Interviewer: The target is an Hpt domain-containing protein from Ruthenibacterium, and its sequence is: MNEPEFFSQLKAVDIDIDTALERFMGNQGLYVRFLLQLPEMLDFEAMRQSLEAQDQEAFYHQIHTLKGTAANLGVSAVSDCAHAILAELRTGGFRNMKKLQELLKEIETESERVVDTIHYCKGA
The 90-residue starting binder is: EEEEEEEEEEEEEELSKYMDKEDRIMYRAAREYIEEVIESGKIKNEKDKIKFAKQVFQIALRQAADDDKEKKEKLAEIAARRVLRKLKKQ

The two are predicted to dock like this:
């Protein structure tokens, strides 16, 4: 799939391409190369394990990294949910596990939409 | 040969000290992109190659040492020179 078709598909899953390209200095090729790495960067099983163990250091680090990566790539839905997790951890720790689990599930759902688009565009 | 392998190991240890898993994935992607551009012949001046590679790694390693701009700049410089050194040997 060529880049114009790829960007069209990314817009369909609500990726803020214009803002992301500003971070990549207008370099579409570099942006695409980094975005294609996203599936490899996502390890929701590891994140769930850290959450269930209430491992603040591991879970906070994983979500903080995910927030920054998603924001950098223009995946705002994921970045916003990650931000909400970090805010919850800072104010209440793991006291509201249900909220943390729901936010992590939303991150996974939104990430899967993007990953499916990436795989469709690579494998189509 | 042996001295070059030790230098590369030291550089990789320095980089890995400040990069988590996601940073390493971004580092690899940046390296591959830089290699493609440099091998294409689009950039001929060596100073411009270093500038280009450094800019790419500044983007790729934006999160590594996120609260330390001086360290981020140092890591980008190390990464850029390492990639270009390897390309000259090919």
């Amino acid at each position: 799939m060529n880049e114009p078709e790829f960007f069209s598909q990314l817009k369909a899953v609500d990726i803020d391409i214009d803002t992301a390209l500003e971070r990549f200095m207008g370099n579409q090729g570099l942006y695409v190369r980094f975005l294609l790495q996203l599936p490899e960067m996502l390890d929701f099983e590891a994140m769930r394990q850290s959450l269930e163990a209430q491992d603040q250091e591991a879970f906070y680090h994983q979500i903080h990294t995910l927030k920054g990566t998603a924001a950098n790539l223009g995946v705002s839905a994921v970045s916003d949910c990650a931000h909400a997790i970090l805010a919850e951890l800072r104010t209440g720790g793991f006291r509201n596990m249900k909220k943390l689990q729901e936010l992590l599930k939303e991150i996974e759902t939104e990430s899967e939409r993007v990953v499916d688009t990436i795989h469709y565009c690579k494998g189509a | 040969e042996e001295e070059e392998e030790e230098e590369e190991e030291e550089e990789e240890e320095e980089l890995s000290k400040y990069m988590d898993k996601e940073d390493r994935i971004m580092y690899r992607a940046a390296r591959e992109y830089i290699e493609e551009v440099i091998e294409s012949g689009k950039i001929k001046n060596e100073k411009d190659k270093i500038k280009f590679a450094k800019q790419v790694f500044q983007i790729a390693l934006r999160q590594a040492a996120d609260d330390d701009k001086e360290k981020k700049e140092k890591l980008a410089e190390i990464a850029a020179r390492r990639v270009l050194r390897k390309l000259k040997k090919q």
Every structure and every binding effect discussed here is a computer prediction, not a measurement. The first mutant combines Met26Arg + Tyr33Phe + Glu36Phe, all on the binder's helix 2. What happens?

Designer: Predicted binding is reduced. In the starting design, binder Met26 packs on target Phe34 and Met41, Tyr33 hydrogen-bonds to target Asn27, and Glu36 forms a salt bridge with target Arg33. In the mutant the binder settles in a different pose: Arg26 lies against target His64, Phe33 against Met41, Thr69, Asn72 and Leu73, and Phe36 against Phe34 and Met41. One likely factor is that phenylalanine has no charge to offer Arg33. The start remains the incumbent.

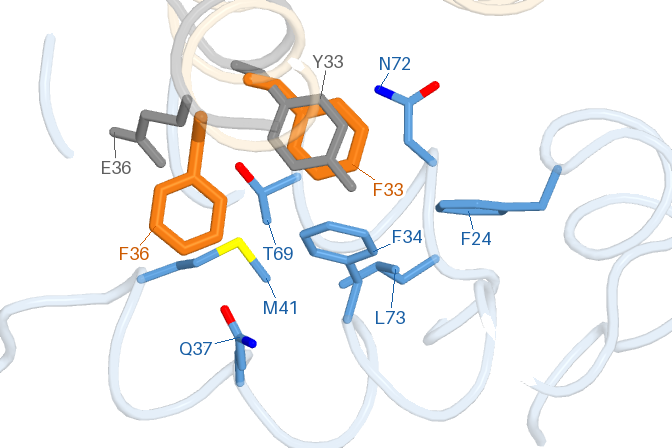
Tyr33Phe and Glu36Phe, old side chains gray and new ones orange, near target residues in blue including Phe34, Met41 and Thr69. Dashes in these pictures mark polar contacts in a single prediction; the text counts only contacts that most of the models share.

Interviewer: Next is Glu32Ile + Ala60Leu + Gln63Glu, spread over helix 2, helix 3 and the loop after it.

Designer: That is expected to hurt badly. In the incumbent, Ala60 packs on target Phe34, Gln63 packs on target Gly68, and Glu32 only just reaches target Arg33. The model gives no reliable placement for the mutant, so its contacts can't be read. Perhaps leucine is too bulky for the spot small Ala60 fills, but the three mutations aren't separated.

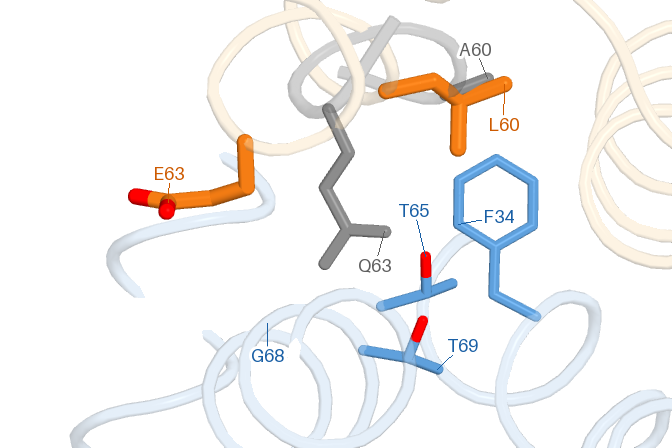
Gln63Glu and Ala60Leu, shown with target Phe34, Thr65, Gly68 and Thr69.

Interviewer: From the same incumbent, what about Asp20Asn + Phe52Tyr + Gln63Asn?

Designer: Computed binding goes up, and all three mutations carry forward. The contacts don't explain it well. Asp20 hydrogen-bonds to target His61 and Thr65, whereas Asn20 has only a marginal contact with Thr65. Phe52 has no steady contact; Tyr52 comes just within reach of target Asn27. Asn63 still packs on Gly68, and the unchanged Tyr33 now also touches target Gly29.

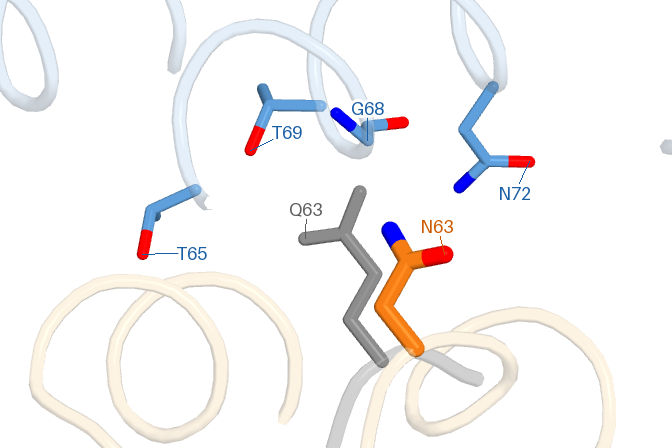
Gln63Asn in the binder's loop, with target Thr65, Gly68, Thr69 and Asn72.

Interviewer: Now Ile25Val + Glu36Arg + Tyr52Arg.

Designer: Predicted affinity falls sharply. Binder Ile25 packs on target Gln37, Glu40 and Met41, while Glu36 holds its salt bridge with target Arg33. No trustworthy pose emerges for the mutant. A plausible reason is charge: Arg36 would set positive against positive at Arg33. How much the other two mutations contribute is unknown, and the incumbent stays.

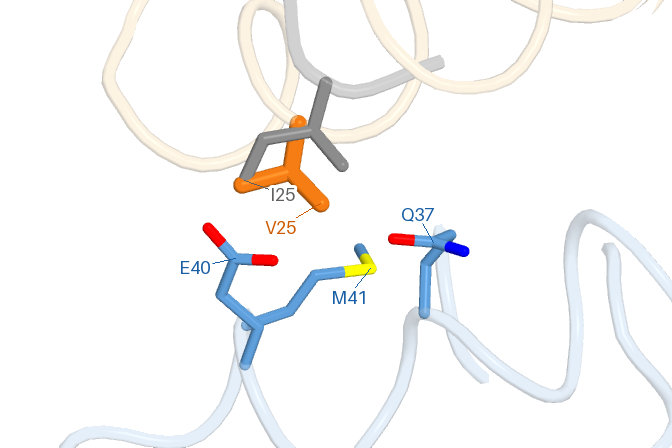
Ile25Val on helix 2, beside target Gln37, Glu40 and Met41.

Interviewer: And Glu22Asn + Glu36Asp, both on helix 2?

Designer: This pair is expected to help, and it becomes the incumbent. Asn22 keeps Glu22's packing on target Met41 and Thr65 and adds a hydrogen bond to target Thr69. Asp36 preserves the salt bridge with Arg33, presumably because it keeps the negative charge. Elsewhere, Tyr52 gains a hydrogen bond to target Asn27 and packing on target Met25, while Tyr33 loses its touch on Gly29.

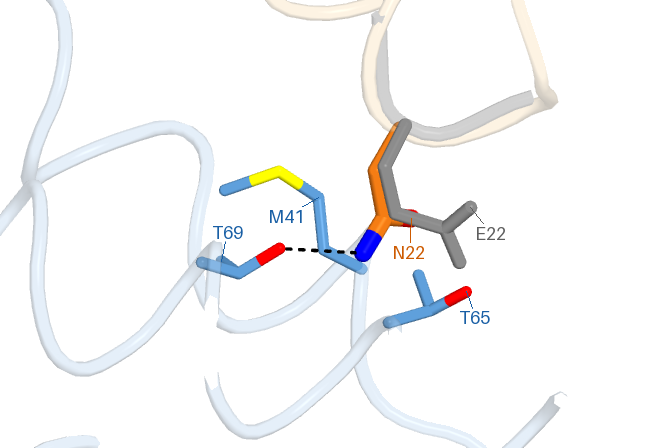
Glu22Asn, with target Met41, Thr65 and Thr69.

Interviewer: Tyr33Val + Ile59Val trims two larger side chains. How does that mutant fare?

Designer: Predicted binding is essentially unchanged, so the incumbent stays. Val33 gives up Tyr33's hydrogen bond to target Asn27 but still packs on target Leu30 and Arg33. Val59 keeps Ile59's packing on target Phe24 and Phe34, losing only Met25. Tyr52 and Val56 also lose contacts, so the level result isn't obvious from the list; the retained nonpolar packing may compensate.

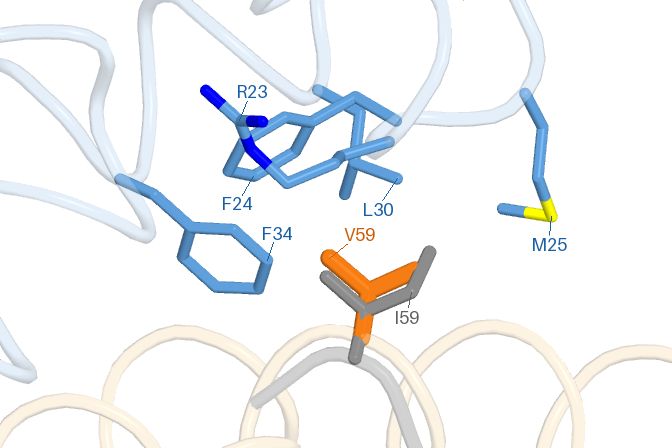
Ile59Val on helix 3, with target Arg23, Phe24, Met25, Leu30 and Phe34.

Interviewer: What about Ile25Ser + Arg28Gln + Ala29Gly, close together on helix 2?

Designer: Computed binding goes down by a wide margin, and the mutant has no dependable pose. The incumbent has Ile25 on target Gln37, Glu40 and Met41, Arg28 in a salt bridge with Glu40, and Ala29 against Phe34 and Gln37. Together the mutations remove greasy surface and a positive charge, which probably weakens this stretch, though no single one can be blamed.

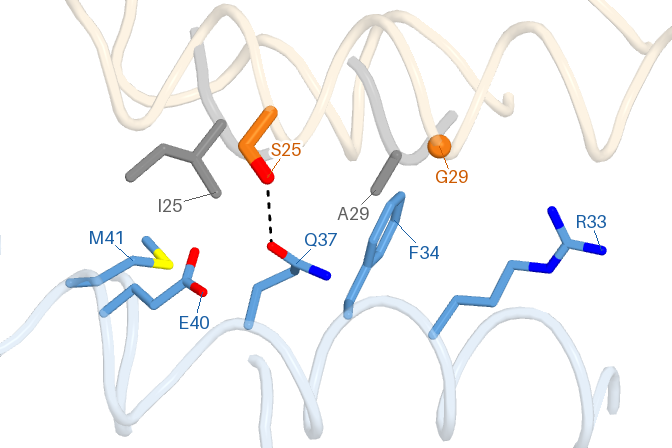
Ile25Ser and Ala29Gly, with target Arg33, Phe34, Gln37, Glu40 and Met41.

Interviewer: Arg28Gln returns in the next mutant, with Asn22Ser + Ile59Val.

Designer: It is expected to hurt, though less drastically. Gln28 finds no steady partner where Arg28 pairs with target Glu40, and Ser22 keeps only Met41, losing Thr65 and the hydrogen bond to Thr69. Val59 again holds Phe24 and Phe34. Glutamine's lack of charge probably matters, but Ser22 could share the cost.

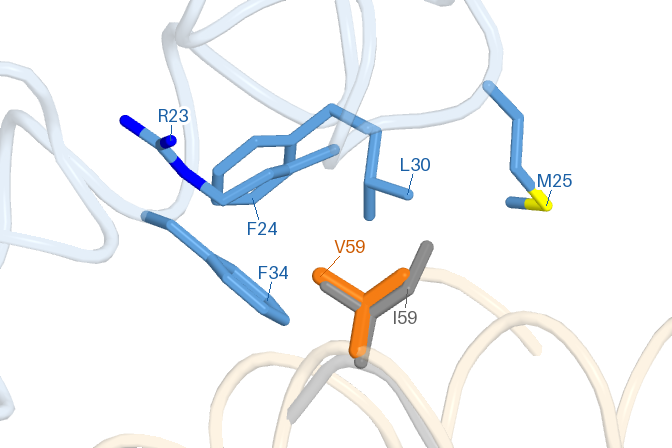
Ile59Val, shown against target Arg23, Phe24, Met25, Leu30 and Phe34.

Interviewer: Then the loop: Arg62Ala + Asn63Asp.

Designer: Predicted binding is reduced. Arg62 packs on target Arg23 in the incumbent, despite the like charges; Ala62 has just a faint contact with target Asn72. Asp63, by contrast, keeps packing on Gly68 and gains hydrogen bonds to Asn72 and the backbone of Thr69. Those gains don't rescue the mutant, perhaps because alanine is too short to replace arginine's contacts.

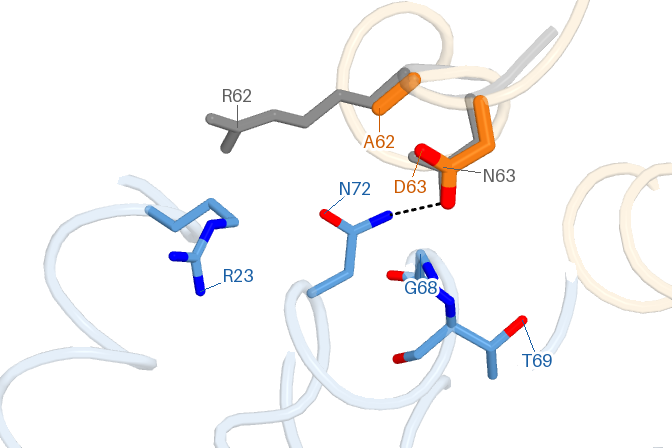
Asn63Asp and Arg62Ala, with target Arg23, Gly68, Thr69 and Asn72.

Interviewer: Tyr33Asn + Val56Arg changes two positions that face target Leu30.

Designer: Predicted affinity drops steeply. The pose changes, and both Asn33 and Arg56 end up packing on target Met25 instead of Leu30. Putting a polar and a charged side chain where nonpolar surface met Leu30 is the likely problem, although the pair can't be split. The incumbent holds.

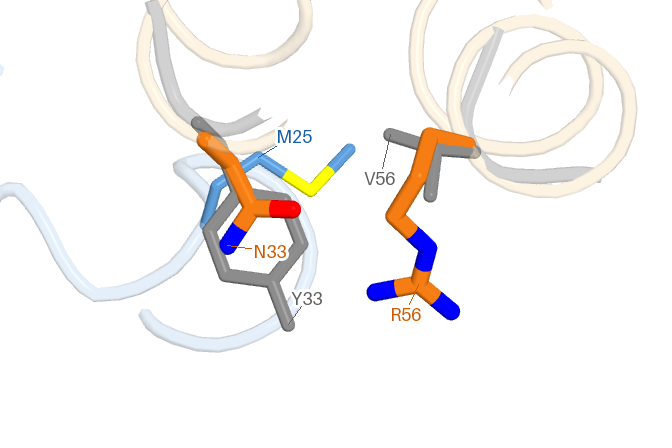
Tyr33Asn and Val56Arg, near target Met25.

Interviewer: And Met26Leu + Val56Ala + Asp66Ala?

Designer: Predicted binding is improved, and all three mutations join the incumbent. Leu26 keeps Met26's packing on target Phe34 and Met41, Ala56 stays on Leu30, and residue 66 has no steady target contact before or after. Tyr33 gains packing on Asn27 and Gly29, and Ile59 on Leu30, while some contacts to Met25 vanish. Which mutation brings the benefit is unclear.

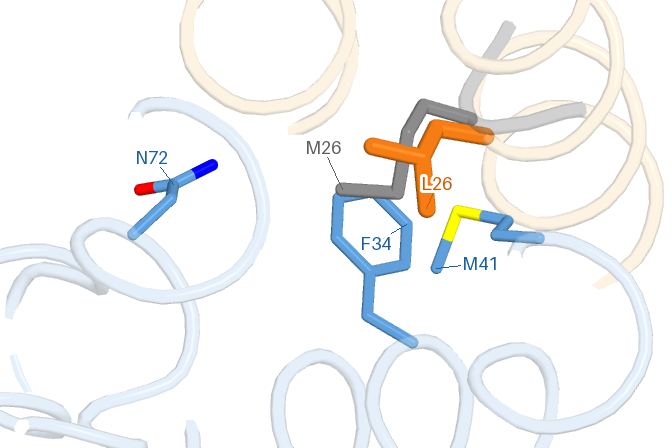
Met26Leu on helix 2, with target Phe34, Met41 and Asn72.

Interviewer: The same region changes again in Leu26Glu + Ala56Gly + Ile59Val.

Designer: This is expected to hurt severely. Glu26 still lies against target Phe34 and Met41, but a charged group suits those nonpolar side chains poorly, which may explain part of the loss. Gly56 hardly reaches Leu30, and Val59 keeps Phe24 while losing Leu30 and Phe34. The incumbent is retained.

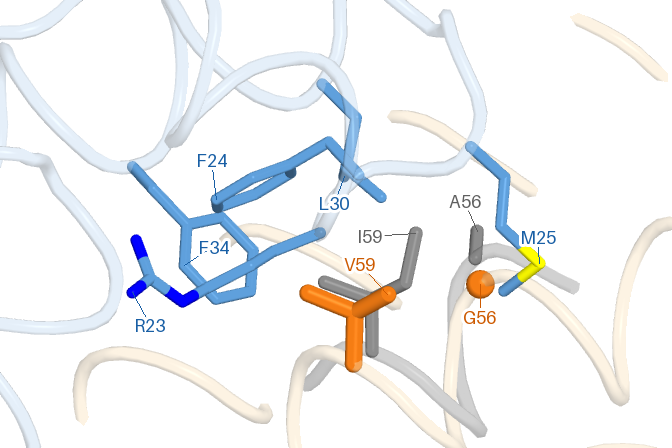
Ile59Val and Ala56Gly on helix 3, with target Arg23, Phe24, Met25, Leu30 and Phe34.

Interviewer: How about Ile59Val + Arg62Phe?

Designer: Computed binding goes down heavily. In the incumbent, Arg62 hydrogen-bonds to the backbone of target Arg23 and to Asn72; Phe62 merely packs on Asn72. Val59 loses Phe34 but regains Met25. Since Ile59Val appears in an earlier mutant at no net cost, suspicion falls on Phe62, which can't form arginine's side-chain hydrogen bonds. That remains an inference.

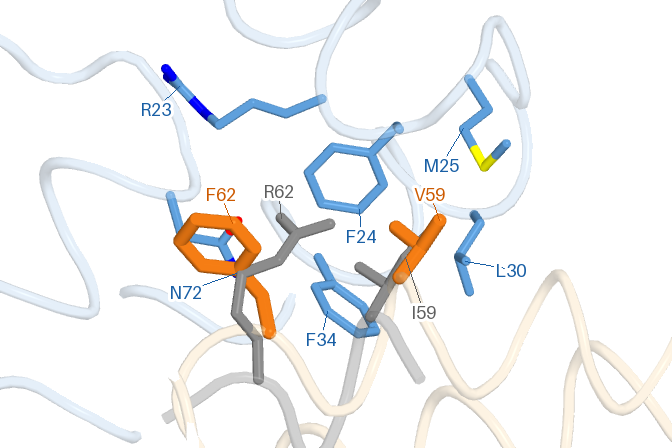
Ile59Val and Arg62Phe, with target Arg23, Phe24, Leu30, Phe34 and Asn72.

Interviewer: Next, Tyr33His + Glu39Lys + Arg62Pro.

Designer: Predicted affinity falls. His33 still packs on target Gly29, Leu30 and Arg33 but loses Asn27. Residue 39 has no steady contact either way. Pro62 gives up both of Arg62's hydrogen bonds and only grazes Asn72, a probable contributor. A new salt bridge from binder Glu32 to target Arg33 doesn't make up the difference.

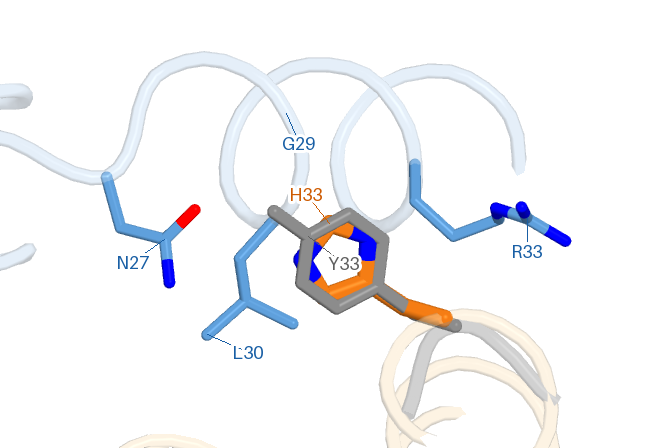
Tyr33His, with target Asn27, Gly29, Leu30 and Arg33.

Interviewer: Ile25Trp + Leu26Met puts a much larger side chain at 25 and restores the starting residue at 26.

Designer: Predicted binding is greatly reduced, with no reliable pose. Ile25 sits against target Gln37, Glu40 and Met41, and tryptophan is probably too large for that space. Met26 is present in earlier incumbents, so it seems the less likely culprit, though the two aren't tested apart.

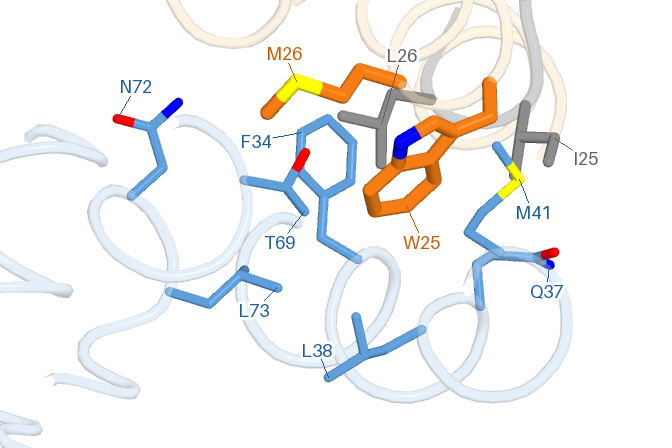
Ile25Trp and Leu26Met, with target Phe34, Gln37, Met41 and Thr69 among the residues drawn.

Interviewer: And Ala29Leu + Glu32Ala + Ala60Tyr?

Designer: That is expected to hurt a great deal, again without a pose to trust. Both alanines pack on target Phe34 in the incumbent, and Ala29 also meets Gln37. Larger side chains at both places may crowd the helices away from Phe34. Glu32 has only a slight contact with Arg33 to lose.

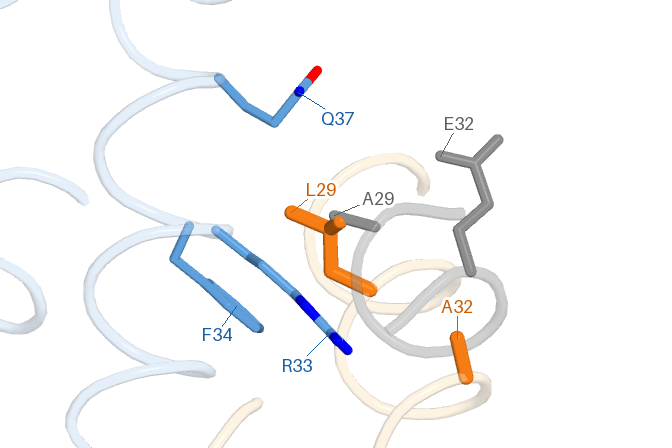
Ala29Leu and Glu32Ala, with target Arg33, Phe34 and Gln37.

Interviewer: So which design finishes as the overall best?

Designer: The one with Asp20Asn, Glu22Asn, Met26Leu, Glu36Asp, Phe52Tyr, Val56Ala, Gln63Asn and Asp66Ala. Its computed binding is far better than the start's, and its interface is modelled with confidence. The final sequence is: EEEEEEEEEEEEEELSKYMNKNDRILYRAAREYIEDVIESGKIKNEKDKIKYAKQAFQIALRNAAADDKEKKEKLAEIAARRVLRKLKKQ

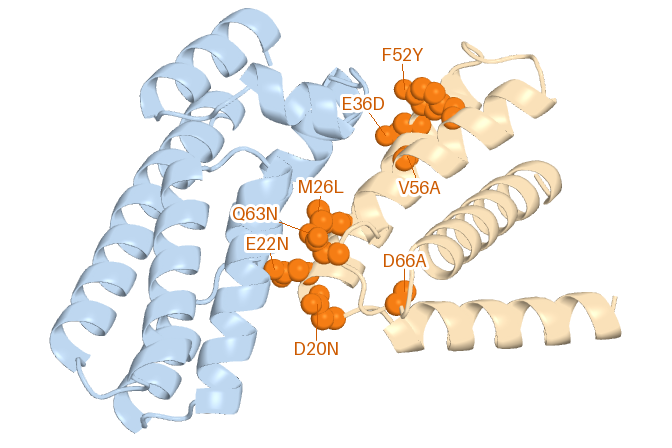
The whole complex, target pale blue and binder pale orange, with the side chains that differ from the start as orange spheres.

Interviewer: What does this target want from a binder?

Designer: The predictions favor a helix 2 with a nonpolar face and well-matched charges. Ile25 and Leu26 cover target Phe34, Gln37, Glu40 and Met41; valine, serine and tryptophan at 25, and arginine and glutamate at 26, all appear in losing mutants. Alanines 29 and 60 suit the surface around Phe34, and every replacement there accompanies a large loss. Arg28 answers Glu40, and a negative residue at 36 answers Arg33, so avoid neutral or reversed charge at either. Asn22 adds a polar contact to Thr69.

On helix 3, a small nonpolar residue at 56 meets Leu30, with alanine favored over glycine or arginine. Position 59 wants a nonpolar side chain, and valine looks tolerable. Position 33 is less clear: valine passes alongside Ile59Val, but phenylalanine, asparagine and histidine sit in losing combinations. In the loop, keep Arg62 for Arg23 and Asn72, since alanine, phenylalanine and proline all come with losses, and keep Asn63 near Gly68. Most of these mutations are tested in groups, so the lessons are leanings, not proofs.